# Shaping a nanobody against an Hpt domain

The target is an Hpt domain-containing protein from Chitinibacteraceae, and the sequence used may be one domain of it. The binding site spans several helices and a short loop, mixing hydrophobic side chains with acidic ones.

Target sequence: MTTTSDLTAELQQELHDIERMFAELTQAVGMDMQDELLALFFPTQDECLNGLEQAISENNVEQIVGFAHKLKGAAGQLGGTRMATHCKRIEMAVKLKDMPTVMTEFAALQLLGQKISEQLRVV

Starting nanobody: QVQLQESGGGLVQPGGSLRLSCAASGSTSGILMRGWYRQAPGKQRELVAAIGRTGTLYYADSVKGRFTISRDNAKNTVYLQMNSLKPEDTAVYYCTALVWEGFAQYWGQGTQVTVSS

Structure prediction before any mutation:
């Protein structure tokens, strides 16, 4: 049932919400802030996704929670509510020792983060 | 938490020059943008010049070609070189920093620039 087209719809809505946040900040500040925001966001996303992957492979609950929490805050700040929701689900699942859910949500988060990077880092 | 300290304002004749400085301290690693606003009596505060974290520059049309914003990262300081000053440039100038966390905007105390013969 879940397919590539379902993730594509999630991606499009996430991009829409992120771009709205860019527009709102640009209006408030008076200059386009997209490059500045992404210059902070993408290193954080990379750190957290790589950290999650490593922490999951080691069953390190404390680090899974830490990286998921950090990415949740950064994504939420940018308007990326779907990324933040995946992170929250990872946090909740690992505290319940529900590793199948952690792995499913991480795979979705990883793919969404990859696609967001591909779309927003293009010129 | 970012603290900003301005200096360099004053009285100058038309056609003269001034250089404003703004030193930042505190938690500066999340700063997205540094800039200068000005507010003349009876007018709204307007963005004059800004420099983004990635080096993106902005200048208001009224100052383009006359004002130059620059930064010294080692000193956490931003400068506004103001050349060819006009009476219309008379205002209180505020430095500002916009940070990632909460998109909070921090302000200096303001420095008066007066251009008068």
């Amino acid at each position: 049932m879940t397919t590539t087209s379902d993730l594509t719809a999630e991606l499009q809505q996430e991009l829409h919400d992120i771009e709205r946040m860019f527009a709102e900040l640009t209006q408030a500040v008076g200059m386009d802030m997209q490059d500045e925001l992404l210059a902070l966001f993408f290193p954080t996303q990379d750190e957290c996704l790589n950290g999650l992957e490593q922490a999951i492979s080691e069953n390190n609950v404390e680090q899974i929670v830490g990286f998921a929490h950090k990415l949740k805050g950064a994504a939420g700040q940018l308007g990326g509510t779907r990324m933040a929701t995946h992170c929250k689900r990872i946090e909740m699942a690992v505290k319940l020792k529900d590793m199948p859910t952690v792995m499913t949500e991480f795979a979705a988060l990883q793919l969404l983060g990859q696609k967001i990077s591909e779309q927003l880092r293009v010129v | 938490q970012v603290q900003l300290q301005e200096s360099g304002g004053g009285l100058v004749q038309p056609g003269g020059s001034l250089r404003l400085s703004c030193a930042a301290s505190g938690s500066t690693s999340g700063i997205l943008m540094r800039g200068w606003y000005r507010q003349a009596p009876g007018k709204q505060r307007e963005l004059v010049a800004a420099i983004g974290r990635t080096g993106t520059l902005y200048y208001a049309d009224s100052v383009k070609g006359r004002f130059t914003i620059s930064r010294d990262n080692a000193k956490n300081t931003v400068y506004l070189q103001m050349n060819s000053l006009k009476p219309e440039d008379t205002a209180v100038y505020y430095c500002t920093a916009l940070v990632w966390e909460g998109f909070a905007q921090y302000w200096g105390q303001g420095t008066q620039v007066t251009v008068s013969s």

All structures here were predicted, and every effect on binding was judged from those models rather than measured. Residues are numbered sequentially along each chain, not by an antibody scheme.

At the start, the binder's CDR3 lay against the target's helices, with Trp100 among the target's Leu37, Leu40, Phe41, Ala74, Gln77 and Leu78. CDR1 and CDR2 met the region around the target's Glu36, while framework residues touched the stretch leading into its loop. Each step made one substitution in the best design so far and was compared with that design.

## CDR3 and CDR1 at the hydrophobic surface

Step 1 changed the binder's phenylalanine 103 to threonine, and predicted affinity fell sharply. The ring had rested against the target's Met21, Leu25, Leu37 and Gln77, whereas the variant had no reliable bound pose. A small, partly polar side chain probably covered too little of this greasy patch.

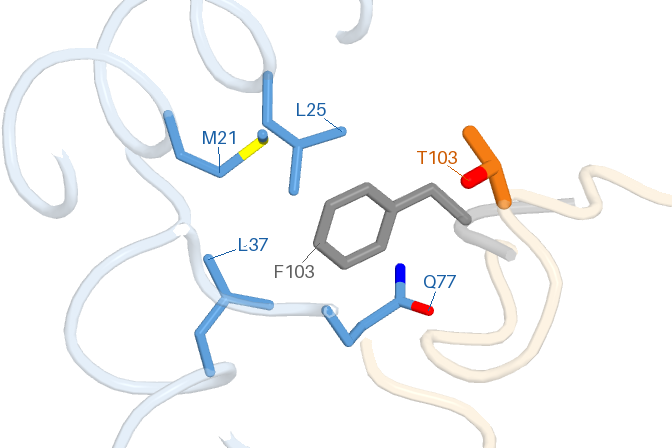
Phenylalanine 103 to threonine, overlaid on the earlier pose, with the old side chain gray, the new one orange and the target's Met21, Leu25, Leu37 and Gln77 blue. Here and below, any dashes link polar atoms that lie close in one sampled model; only those that persist from model to model count as bonds in the text.

Step 2, leucine 32 to tyrosine in CDR1, was computed to be strongly unfavorable. Leucine had fitted against the target's Glu36, Leu37 and Leu40. With tyrosine the complex could not be modelled confidently, perhaps because the longer, rigid ring lacked room.

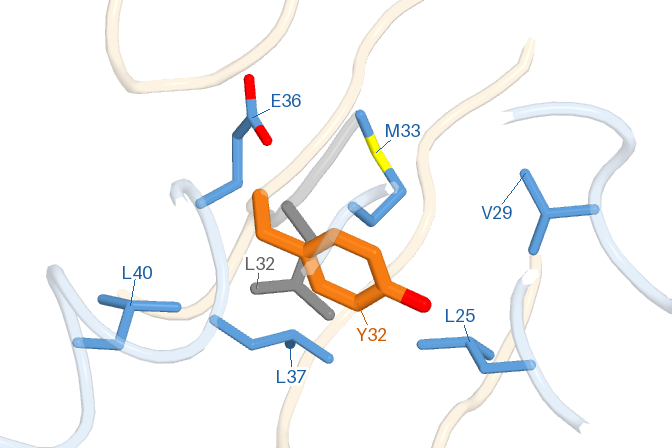
Leucine 32 to tyrosine, with the target's Leu25, Val29, Met33, Glu36, Leu37 and Leu40.

Changing the binder's methionine 33 to phenylalanine in step 3 also brought a large fall in predicted affinity. The methionine had touched the target's own Met33, and the variant's placement was uncertain. A flexible chain may adapt to that neighbor in a way a ring cannot.

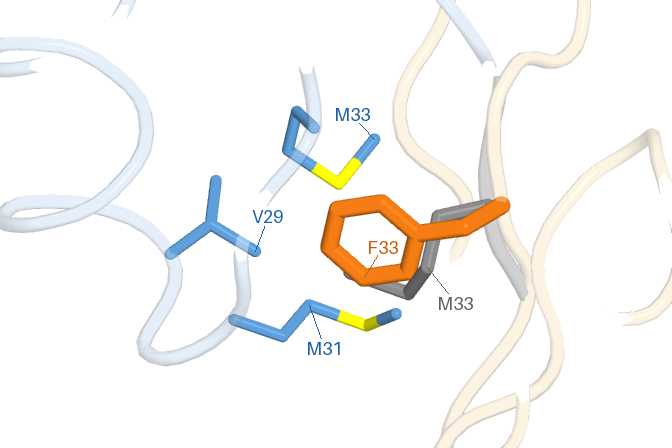
Methionine 33 to phenylalanine, overlaid on the earlier pose, with the target's Val29, Met31 and Met33.

In step 4, the binder's phenylalanine 103 to leucine lowered predicted affinity steeply. No dependable pose emerged to show what replaced the ring's contacts. Since leucine is also hydrophobic, that property alone was apparently not enough in this design, and the starting nanobody remained the best design so far.

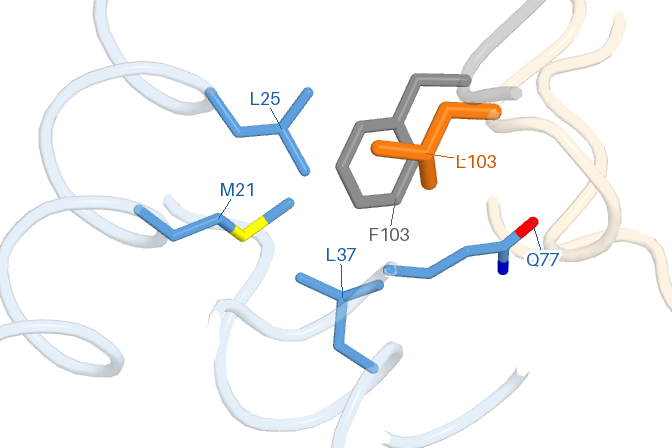
Phenylalanine 103 to leucine, with the target's Met21, Leu25, Leu37 and Gln77.

## The acidic edge and the hydrophobic patch

Step 5 took glycine 52 to lysine in CDR2, and predicted affinity rose sharply. Glycine had only grazed the target's Met31 and Glu36. Lysine lay against both, hydrogen-bonded to the backbone of the target's Asp32 and formed a salt bridge with its Asp35. Its hydrocarbon stem and charged tip plausibly suit a spot where methionine borders acids.

Elsewhere, the binder's Leu47 and Ala50 gained contact with the target's Met31, and its Leu98 with the target's Met33. The binder's Leu32 and Arg53 drew away from the target's Glu36, and Leu32 also left the target's Leu37. Lys52 was carried forward.

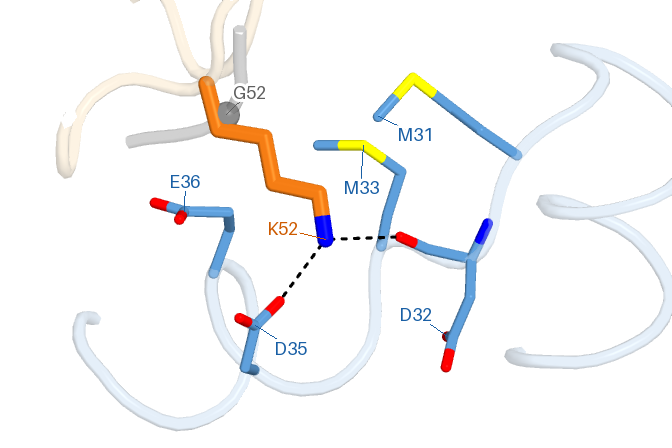
Glycine 52 to lysine, with the target's Met31, Asp32, Met33, Asp35 and Glu36.

Step 6, the binder's phenylalanine 103 to isoleucine, was computed to be favorable. Isoleucine kept contact with the target's Leu25, Leu37 and Gln77, though not Met21. The binder's Leu32 regained the target's Leu37, Trp100 settled against the target's Phe41, and the Lys52 salt bridge moved from Asp35 to Glu36. A compact hydrophobic residue may have let its neighbors seat better. Leucine had been tried only without Lys52, so the two isomers cannot be compared directly. Ile103 was kept.

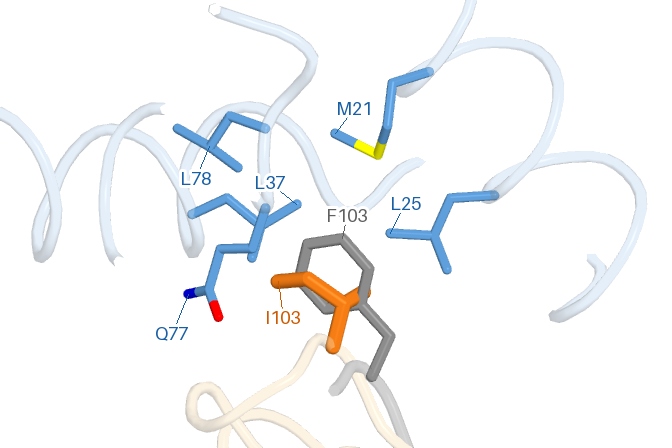
Phenylalanine 103 to isoleucine, with the target's Met21, Leu25, Leu37, Gln77 and Leu78.

Predicted affinity dropped heavily in step 7, which changed the binder's lysine 52 to tyrosine. Lysine had lain along the target's Met31, Met33 and Glu36, bonding to the Asp32 backbone and the Glu36 carboxylate. Tyrosine left the pose unresolved, probably because it added bulk while removing the complementary charge.

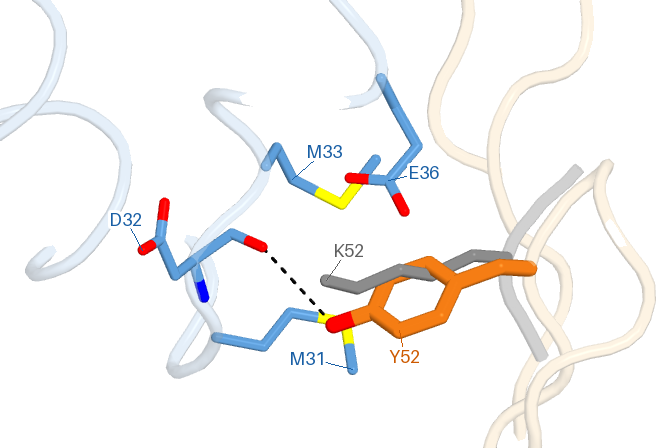
Lysine 52 to tyrosine, with the target's Met31, Asp32, Met33 and Glu36.

Step 8 changed the binder's isoleucine 103 to glutamine, and predicted affinity fell. Of isoleucine's partners on the target, glutamine kept Leu25 but lost Leu37 and Gln77. The binder's Trp100 also lost its contact with the target's Phe41 and its backbone hydrogen bond to Gln77. A polar amide here seems to have unsettled the surrounding CDR3.

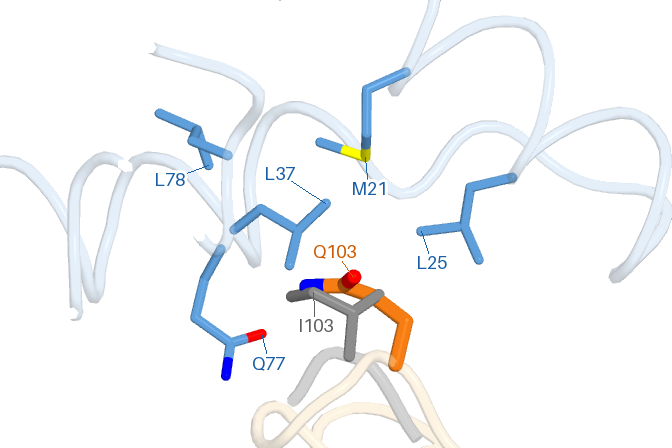
Isoleucine 103 to glutamine, with the target's Met21, Leu25, Leu37, Gln77 and Leu78.

The binder's isoleucine 103 to threonine, in step 9, was likewise computed to be unfavorable. Threonine touched only the target's Leu25. It branches as isoleucine does but is shorter and bears a hydroxyl, suggesting that branching cannot replace nonpolar reach. Unlike in step 1, the complex kept a pose, so the rest of the interface may now have been more forgiving.

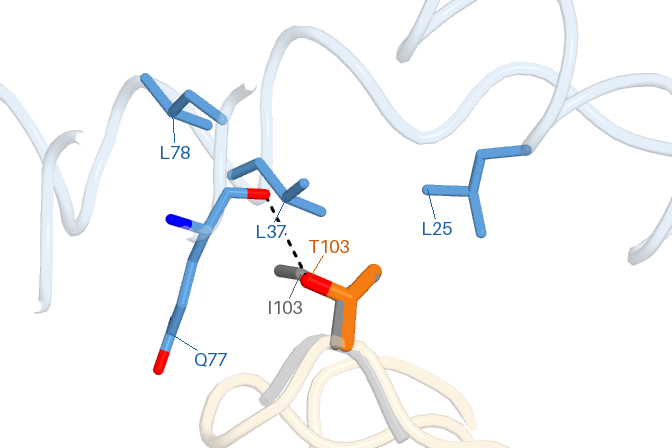
Isoleucine 103 to threonine, with the target's Leu25, Leu37, Gln77 and Leu78.

In step 10, the binder's lysine 52 to phenylalanine sent predicted affinity far down, with no convincing pose. Phenylalanine can supply neither lysine's hydrogen bond nor its salt bridge. The similar result with tyrosine suggests that the hydroxyl was not the problem there. The best design so far still carried Lys52 and Ile103.

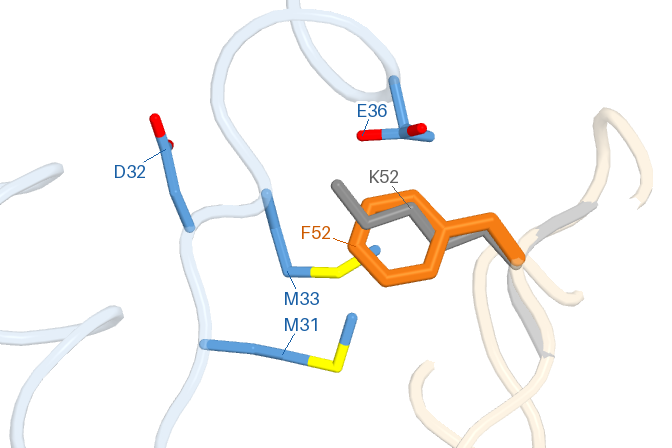
Lysine 52 to phenylalanine, overlaid on the earlier pose, with the target's Met31, Asp32, Met33 and Glu36.

## Around Leu40 and the target's loop

Step 11 changed arginine 53 to leucine in CDR2, and predicted affinity rose. By this point arginine had no consistent partner, whereas leucine nestled against the target's Glu36 and Leu40. The binder's Leu32 and Thr54 also gained contact with Glu36, and Thr54 with the target's Asp35.

This apparently outweighed losing the Lys52 salt bridge, along with the packing of the binder's Leu98 on the target's Val29 and of Trp100 on its Gln77. Even beside an acid, a well-placed hydrophobic group may do more than an unpaired positive charge. Leu53 joined the best design so far.

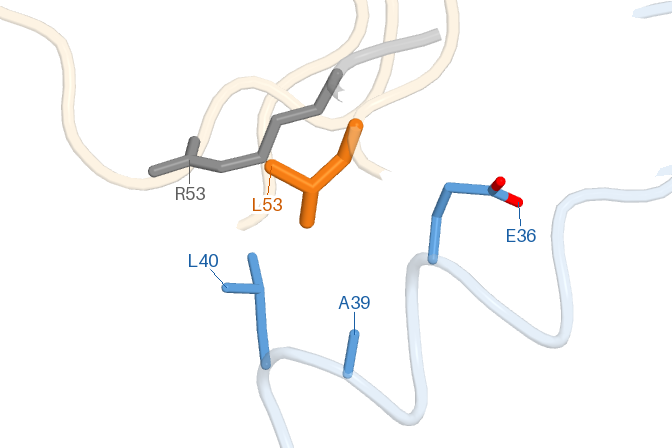
Arginine 53 to leucine, with the target's Glu36, Ala39 and Leu40.

Step 12, glycine 30 to phenylalanine in the binder's CDR1, left predicted affinity about level. The ring reached the target's Leu40, which glycine had only brushed, but the binder's Leu32 lost that same partner. One contact seems simply to have replaced another, and glycine stayed.

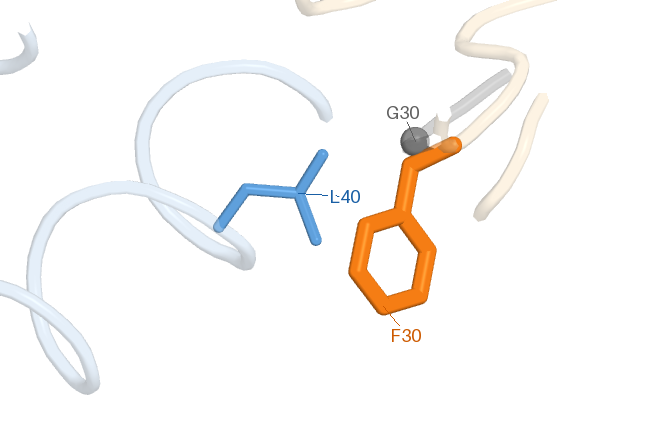
The binder's glycine 30 to phenylalanine, with the target's Leu40.

Changing tyrosine 58 to threonine in CDR2, in step 13, was computed to be roughly neutral. Tyrosine's contact with the target's Met31 disappeared, as did that of the binder's Leu47 with the target's Gly30. The binder's Leu98 meanwhile gained the target's Leu25 and Val29, possibly compensating. The substitution was not kept.

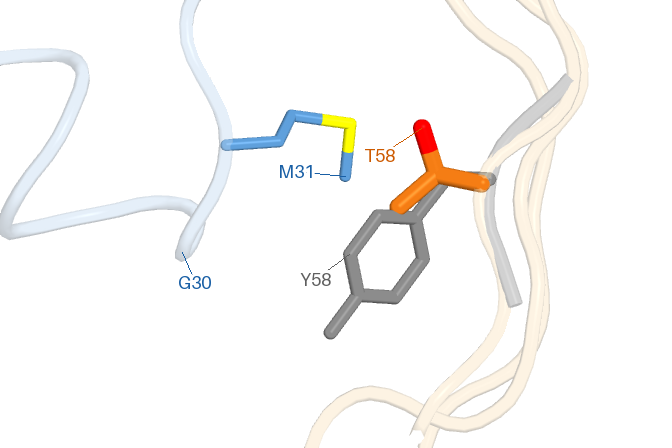
Tyrosine 58 to threonine, with the target's Gly30 and Met31.

Step 14 took the binder's leucine 53 to tyrosine, and predicted affinity fell. Tyrosine touched the target's Glu36 and Leu40 just as leucine had, and the Lys52 salt bridge returned, although the binder's Thr54 lost the target's Asp35. These contacts do not clearly explain the decline.

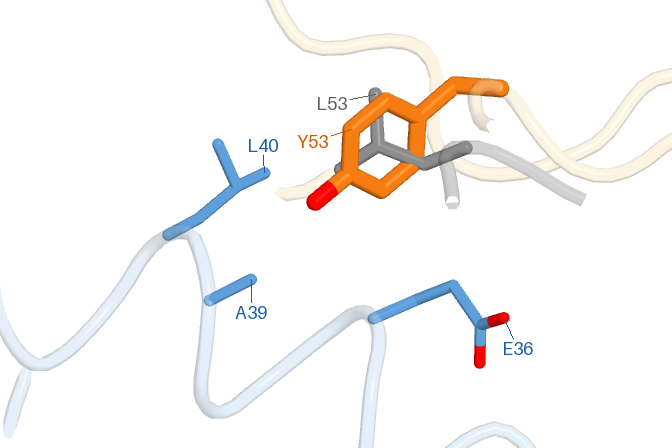
Leucine 53 to tyrosine, with the target's Glu36, Ala39 and Leu40.

Predicted affinity held steady in step 15, the binder's tyrosine 58 to phenylalanine. Either ring leaned on the target's Met31, so the hydroxyl appeared dispensable. Tyrosine was retained.

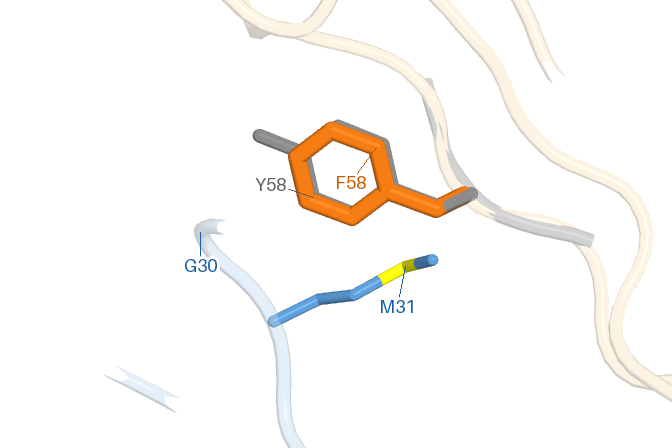
Tyrosine 58 to phenylalanine, with the target's Gly30 and Met31.

Step 16, the binder's lysine 52 to isoleucine, was computed to be highly unfavorable and gave no trustworthy pose. Even without its salt bridge, lysine had been contacting the target's Met31, Met33 and Glu36 and bonding to the Asp32 backbone. Isoleucine, like the rings, may have crowded this polar spot without offering a charged tip.

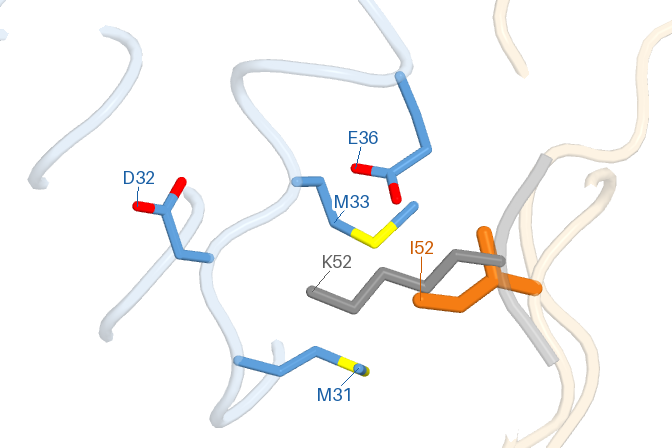
Lysine 52 to isoleucine, with the target's Met31, Asp32, Met33 and Glu36.

## The resulting interface

The best design overall combined glycine 52 to lysine, phenylalanine 103 to isoleucine and arginine 53 to leucine. Its predicted affinity was far above the starting nanobody's, and its interface was modelled confidently, with Ile103 now against the target's Met21 and Leu25.

Final nanobody: QVQLQESGGGLVQPGGSLRLSCAASGSTSGILMRGWYRQAPGKQRELVAAIKLTGTLYYADSVKGRFTISRDNAKNTVYLQMNSLKPEDTAVYYCTALVWEGIAQYWGQGTQVTVSS

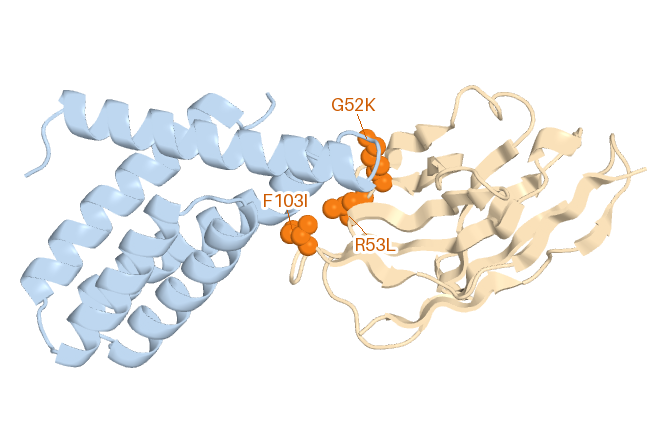
The whole final complex, with the target pale blue, the binder pale orange and the side chains that differ from the start as orange spheres.

## What this target wants

The predictions favor lysine at binder position 52, running past the target's methionines to the Asp32 backbone near Asp35 and Glu36. They favor leucine at 53, against the target's Glu36 and Leu40, and, with Lys52 present, isoleucine at 103 on the patch around the target's Leu25.

The binder's Trp100 filled the hydrophobic surface between helices, while its Tyr37, Thr54 and Gly102 supplied hydrogen bonds, though none of these was varied. Binder positions 30 and 58 tolerated the substitutions tried, without predicted gain.

The models argue against aromatic rings at binder positions 32, 33, 52 and 53, against isoleucine at 52, and against polar side chains at 103. Leucine at 103 was also disfavored, though only the starting design was tested with it.